Designing a minibinder against a thioredoxin family protein from Edaphocola

Target sequence: MSTFISGLISLLLLMAPPDKQHLSRFTEQASKEHKYIAVYFSGSDWCSHCHYFNNHVLQKDSIQQLINTYYVYYNADFPQRKKLPPEDKQLNDAWAEVLNPDGVFPMLVICDEQLQVKSRITRAHAIEAVTDTLKKYSNW

Starting binder: DEIEREIEELFGDLSEEERDRRLRRLFEKYLREFREANPGADEEMAARFFIRLFRRYPASELEKIAPALRRFQRRYILGQ

Structure prediction before any mutation:
């Protein structure tokens, strides 16, 4: 009995979804400022497509200006070798649970303060399409 | 879809050996597809996303496969 119960408790801890309370500061800021949220999913130490997307799309001055002006922005990074502080790992896991459950890298997700997805932008999108999408959601 | 049907088959009346075998085969398929979509991802990264697929099922179903899931966790996520 105790071995069986202990095993179930360990499994339930593994199966528990990340605590969404970690997301509250972003959703509260988005609501207060009347902005959408933009979350970038990356693999900084393994994902070559993420490096390309960052360097050739996200780092363009026009894209940076749109994001910094009109969005609550977060980069949810998933490294394989670098260790994140536990708080950052938990936050990134919580973002993936709600916005990137399939583990797509790179991906820029636009959502509202209710965490409802409005758009998913992948490496396949042209910079003009990315710009148009960011302009579309620049006013809440 | 196909992966969800295969997961649900694990809840059936199976021996523990058959559950382990099917779970491992399902993960090997998932891992192959995950690495095709995400070149450079390792086995542990794929396992972290694979295990999320089980969170949608109720505890009563997960109890049926708990020993197999614990062995999977030890092997692929906890490095044992």
């Amino acid at each position: 009995m105790s071995t069986f119960i202990s095993g179930l408790i360990s499994l339930l801890l593994l199966m528990a979804p990340p605590d969404k309370q970690h997301l509250s500061r972003f959703t509260e800021q988005a609501s207060k400022e009347h902005k959408y949220i933009a979350v970038y999913f990356s693999g900084s130490d393994w994902c070559s497509h993420c490096h390309y997307f960052n360097n050739h799309v996200l780092q363009k001055d026009s894209i940076q200006q749109l994001i910094n002006t009109y969005y609550v922005y977060y980069n949810a990074d998933f490294p394989q070798r670098k260790k994140l502080p536990p708080e950052d790992k938990q936050l990134n896991d919580a973002w993936a649970e709600v916005l990137n459950p399939d583990g797509v890298f790179p991906m820029l997700v636009i959502c509202d303060e209710q965490l409802q997805v409005k758009s998913r932008i992948t490496r396949a999108h042209a910079i003009e399409a990315v710009t148009d999408t960011l302009k579309k959601y620049s006013n809440w | 879809d196909e992966i969800e049907r295969e997961i649900e088959e694990l809840f059936g009346d199976l021996s523990e050996e058959e559950r382990d075998r099917r779970l491992r085969r399902l993960f090997e398929k998932y891992l192959r597809e995950f690495r095709e979509a995400n070149p450079g991802a390792d086995e542990e990264m794929a396992a972290r996303f694979f295990i999320r697929l089980f969170r949608r099922y109720p505890a009563s179903e997960l109890e049926k496969i708990a020993p197999a899931l614990r062995r999977f966790q030890r092997r692929y996520i906890l490095g044992q």

All structures and binding outcomes here are computed predictions, not measurements.

Evaluate A41P with L53R: is the variant predicted to bind better than the starting design, worse, or equally well?

Result: Far worse. Pro41, in the binder's loop before helix 3, rests on target Trp46 as alanine did. Position 53 in helix 3, previously without a steady contact, now grazes target Asp102. Binder Asn38 loses its hydrogen bond to the target's Gly103 backbone, and binder Arg48 its salt bridge to Asp93. Proline may distort the loop, but the edits cannot be judged separately.

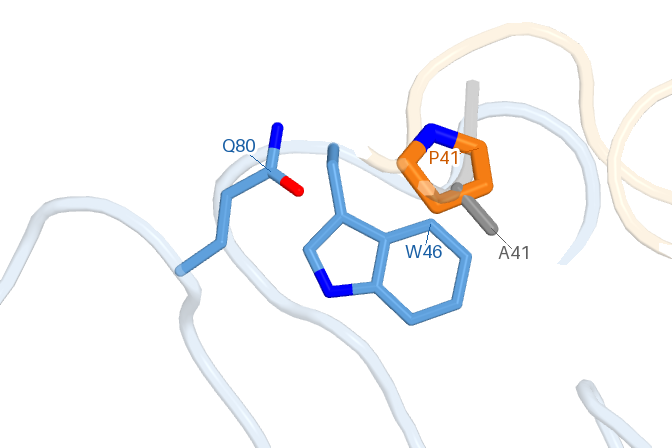
A41P beside target Trp46 and Gln80, with the old side chain gray, the new one orange and target residues blue. Only one of the repeated predictions is pictured each time, with dashes for its possible hydrogen bonds; the discussion ignores those that don't recur across predictions.

With A41L and F49L, would the binder be predicted to hold the target more firmly?

Result: No, far less firmly, and no reliable bound structure emerges. Besides enlarging Ala41, the variant replaces Phe49 in helix 3, whose ring sits against target Phe78, Pro101, Gly103 and Phe105. Leucine may fill that hydrophobic site poorly, though either edit could be responsible.

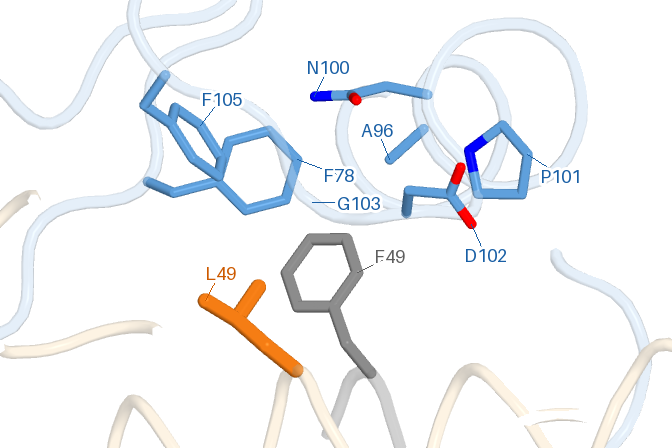
F49L among target Phe78, Pro101, Gly103 and Phe105.

Does A41R alone gain or lose predicted affinity relative to the running best, still the starting design?

Result: It loses a great deal, and the model cannot place the binder with confidence. Alanine sets just a methyl group against target Trp46, so a long, charged side chain probably has no room there.

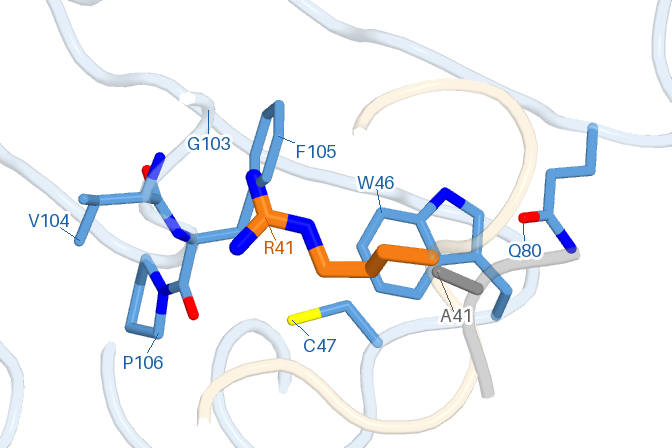
A41R laid onto the earlier design's pose, near target Trp46, Gln80 and Phe105.

What is the predicted binding verdict on F34Y, in helix 2?

Result: No real change, so Phe34 stays. Both rings lie against target Gly103, and tyrosine adds a hydrogen bond to its backbone. That bond may only repay the cost of drawing a hydroxyl group out of water.

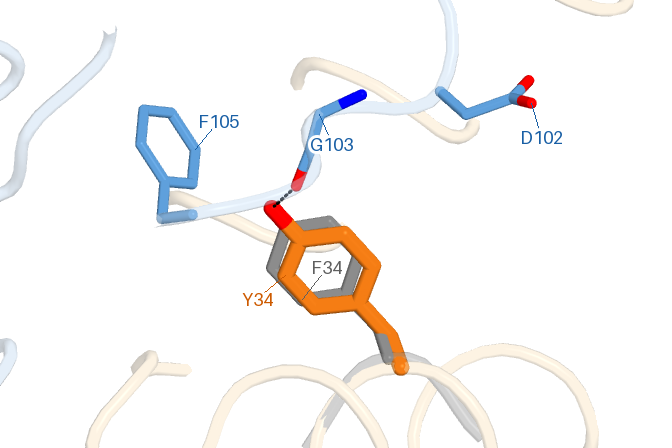
F34Y near target Asp102, Gly103 and Phe105.

Is I65V, in helix 4, expected to enhance or reduce affinity?

Result: Neither, and Ile65 is kept. Neither side chain has a steady contact with the target, which may be why trimming it matters little. Binder Leu62 loses contact with target Met15 at no apparent cost.

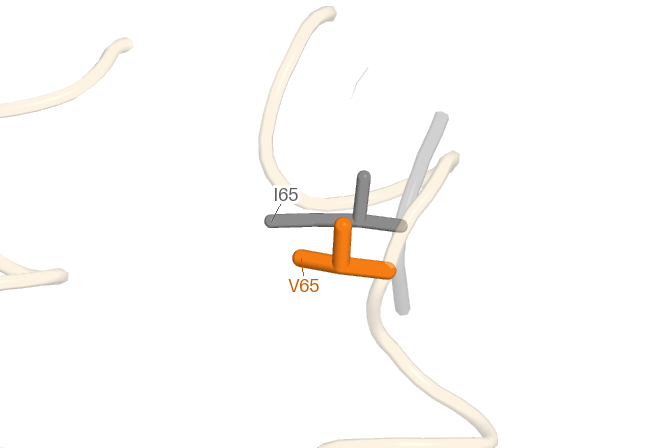
I65V, with no target residue close enough to draw.

Evaluate D42L, in the loop before helix 3: a better, worse or equivalent predicted binder?

Result: Far worse, with no dependable bound structure. Binder Asp42 lies against target Gln80 and hydrogen bonds to it through its own backbone. Leucine has the same backbone, so aspartate's side chain may be what shapes the loop, perhaps by capping the start of the helix.

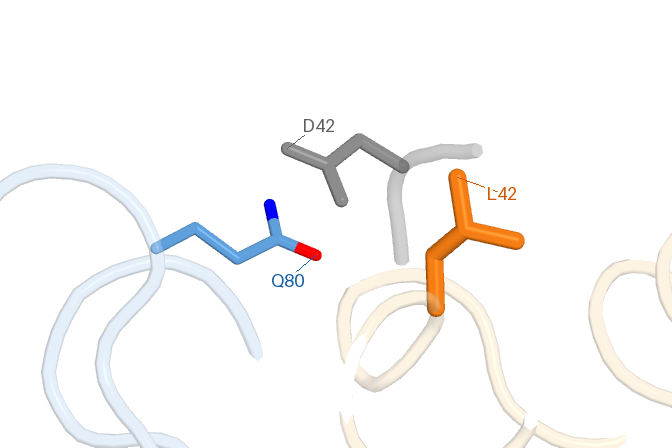
D42L laid onto the earlier design's pose, beside target Gln80.

Would R55Y, in helix 3, give a firmer predicted hold?

Result: Yes, and this variant becomes the running best. Arginine formed a salt bridge with target Glu97, hydrogen bonded to the Leu14 and Met15 backbone, and touched Met15 and Pro17. Tyrosine gives up the salt bridge and the Leu14 bond, keeps the Met15 bond, and lies along Met15, Ala16 and Pro17. A broad ring seems to suit this nonpolar stretch.

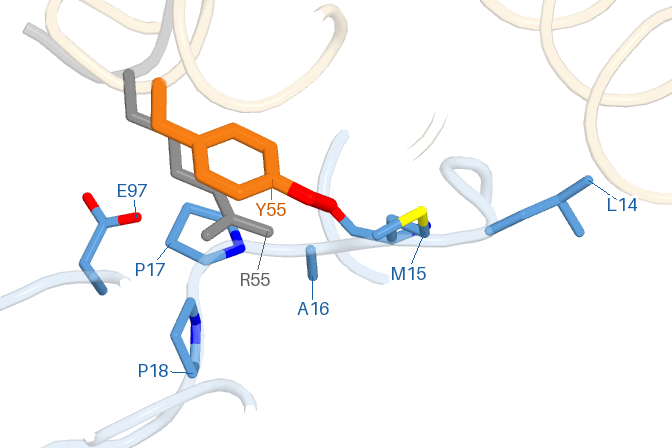
R55Y with target Leu14 through Pro18 and Glu97.

Does D42Y gain or lose predicted affinity relative to the new running best?

Result: It loses heavily, and the binder's placement becomes uncertain. Like leucine, tyrosine removes the short, acidic side chain beside target Gln80. A hydroxyl on a bulky ring is apparently no substitute in this loop.

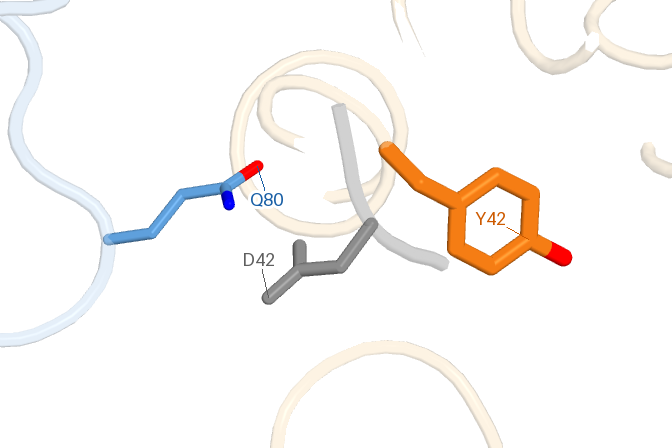
D42Y laid onto the earlier design's pose, beside target Gln80.

What is the predicted verdict on A41G with Y55L?

Result: Unfavorable, with much weaker binding. Binder Gly41 only brushes target Trp46 and Gln80. Binder Leu55 still touches target Met15 but loses the hydrogen bond to it and the contacts with Ala16 and Pro17. Both edits shrink the contact surface, and glycine may loosen the loop, so neither can be singled out.

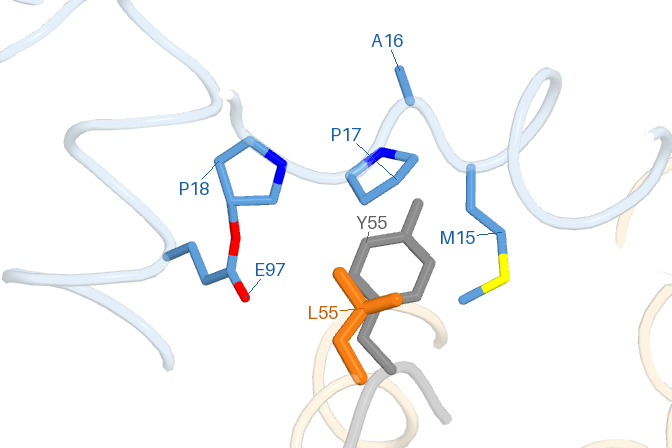
Y55L with target Met15, Ala16, Pro17 and Pro18.

Is R52K in helix 3, with R70I in helix 4, expected to enhance or reduce affinity?

Result: It is expected to reduce it. In the running best, Arg52 forms salt bridges with target Asp93 and Glu97, hydrogen bonds to the Asp93 backbone and touches Ala96. Lysine keeps only the Asp93 salt bridge. Position 70 goes from skimming target Leu12 and Leu13 to resting on Leu11. Losing arginine's broad charged tip at 52 is a plausible cause, but that edit is not tested alone.

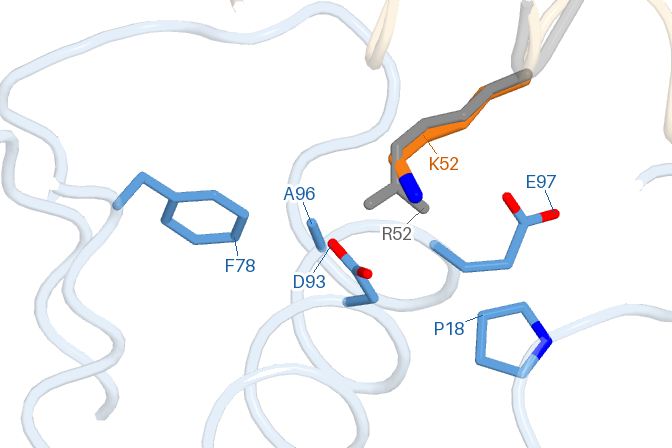
R52K near target Asp93, Ala96 and Glu97.

Evaluate M45G, in helix 3: is predicted binding better, worse or equivalent?

Result: Far worse. Methionine lies against target Phe78 and Gln80, whereas glycine makes no steady contact. Binder Arg48 now reaches Phe78 without making up the loss. Glycine probably leaves a gap and may also destabilize the helix.

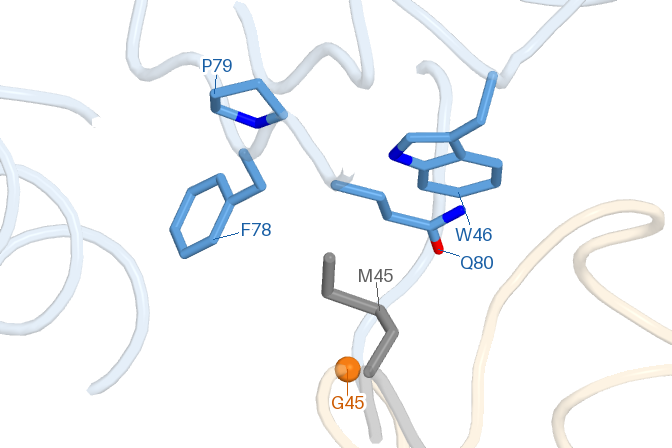
M45G near target Trp46, Phe78 and Gln80.

With A37I in helix 2 and M45L, would the predicted hold be firmer?

Result: Yes, and both edits join Tyr55 in the running best. Ile37 reaches target Val104, where alanine had no steady contact. Leu45 keeps target Phe78 and exchanges Gln80 for Trp46. Binder Asn38 also settles against target Phe105, and binder Glu44 pairs with Lys89. Both new side chains meet hydrophobic partners, a likely source of the gain, though their shares are unknown.

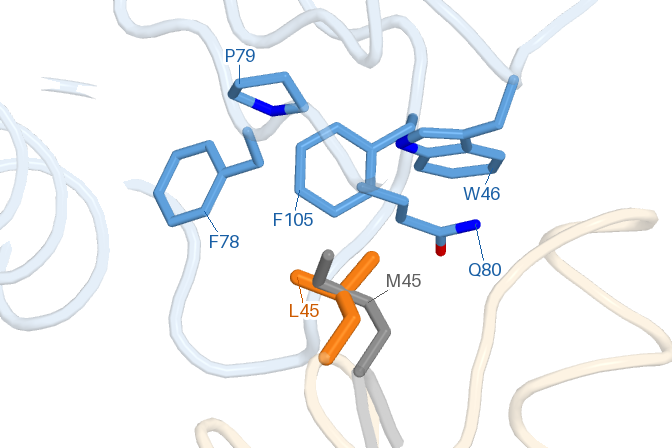
M45L among target Trp46, Phe78, Gln80 and Phe105.

Does R48E with Y55R, both in helix 3, gain or lose predicted affinity relative to that running best?

Result: Neither, and the edits are not kept. Arg48 touches target Phe78 and pairs with Asp93 but sits near the like-charged Lys89. Glutamate reverses this, pairing with Lys89 while sitting near Asp93. Tyr55, which now lies on target Leu13, Pro17 and Pro18, gives way to an arginine that touches Met15 and Pro17 and pairs with Glu97. The edits may offset each other, or each may matter little here.

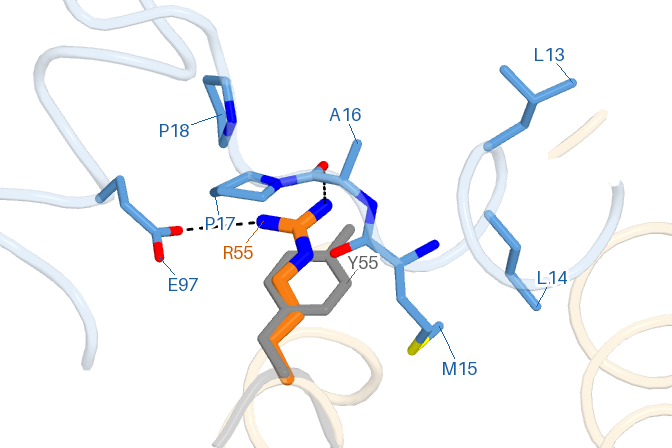
Y55R with target Leu13 through Pro18 and Glu97.

What is the predicted verdict on I37A with Y55R?

Result: Unfavorable, with weaker binding. Binder Ala37 loses target Val104. Binder Arg55 trades the ring's contacts with target Leu13, Pro17 and Pro18 for contact with Met15, hydrogen bonds to the Leu14 and Met15 backbone, and the Glu97 salt bridge. Since Y55R is tolerated alongside R48E, the result hints that Ile37 contributes, without isolating it.

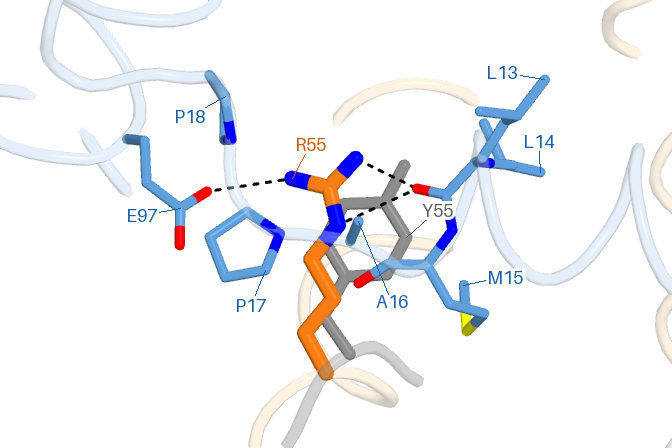
Y55R near target Leu14, Met15, Pro17 and Glu97.

Is D42E, with E63D in helix 4, expected to enhance or reduce affinity?

Result: It is expected to reduce it sharply. Glu42 still touches target Gln80 but loses the backbone hydrogen bond. The shorter Asp63 leaves target Leu12 and only grazes Leu8, and the binder shifts on the target. Together with the leucine and tyrosine variants, this suggests that length as well as charge matters at 42, although E63D may share the blame.

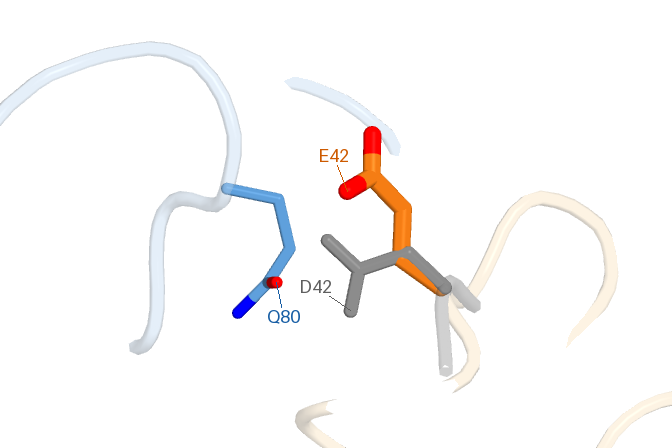
D42E beside target Gln80.

Evaluate N38D, in the loop after helix 2: a better, worse or equivalent predicted binder?

Result: Far worse. Asparagine lies against target Trp46 and Phe105 and hydrogen bonds to the backbone of Gly103 and Phe105. Aspartate keeps all but the Gly103 bond. The likely reason is that it cannot donate a hydrogen bond as the amide does, and it puts a charge against aromatic rings.

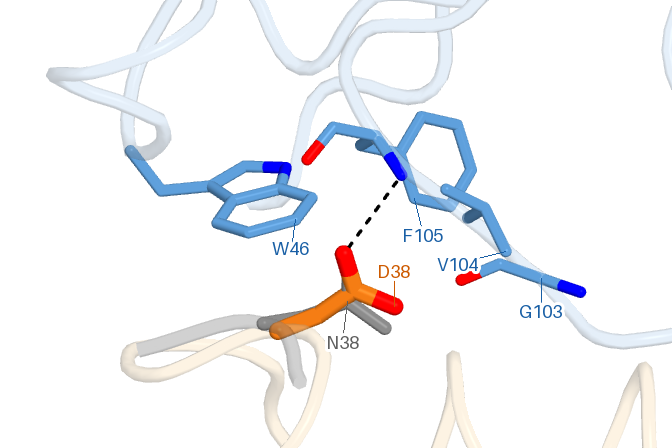
N38D with target Trp46, Gly103, Val104 and Phe105.

Would R35Q, in helix 2, tighten the predicted hold?

Result: No, the hold is about as firm as before, and Arg35 stays. Neither residue makes steady contact with the target, so the lost charge seems unimportant.

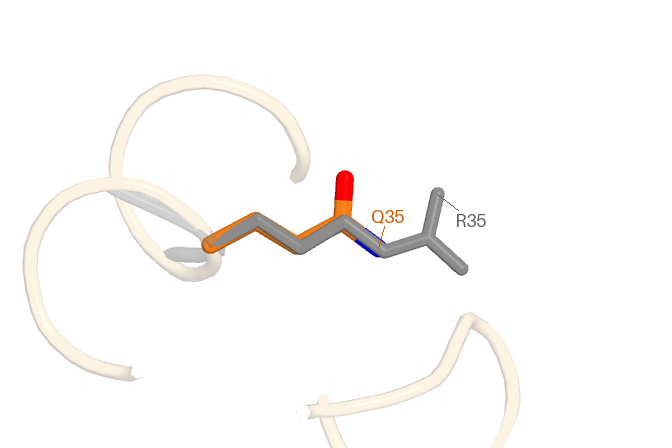
R35Q, with no target residue close enough to draw.

The best design overall carries A37I, M45L and R55Y. It is predicted to bind better than the starting design, and its interface is modelled with confidence.

Final binder: DEIEREIEELFGDLSEEERDRRLRRLFEKYLREFREINPGADEELAARFFIRLFYRYPASELEKIAPALRRFQRRYILGQ

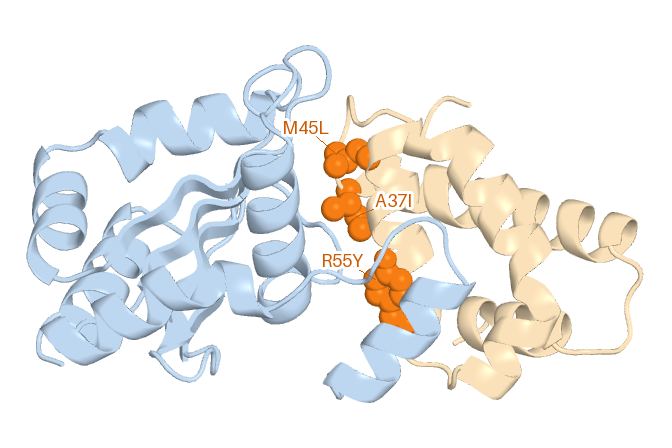
The final complex, with the target pale blue, the binder pale orange and side chains that differ from the start as orange spheres.

The predictions favor a binder whose loop before helix 3 fits closely against target Trp46, Gln80 and Gly103 through Phe105. That means an amide at binder position 38, alanine at 41 and aspartate at 42. Around the loop they favor hydrophobic side chains: isoleucine at 37 against target Val104, leucine at 45 against Trp46 and Phe78, and phenylalanine at 49 against Phe78, Pro101 and Phe105, although the evidence for these particular residues comes from paired edits. Either phenylalanine or tyrosine serves at 34.

Further along helix 3, the predictions lean toward arginine at 52, facing the target's acidic Asp93 and Glu97, and tyrosine at 55, against the nonpolar stretch around Pro17. Helix 4 lies along target Leu8 through Met15, but its contacts shift between variants and offer less guidance. The changes to avoid are a charge at 38, a long side chain at 41, replacement of Asp42, and glycine at 45. Mild edits at 35 and 65, away from the target, are predicted to change little.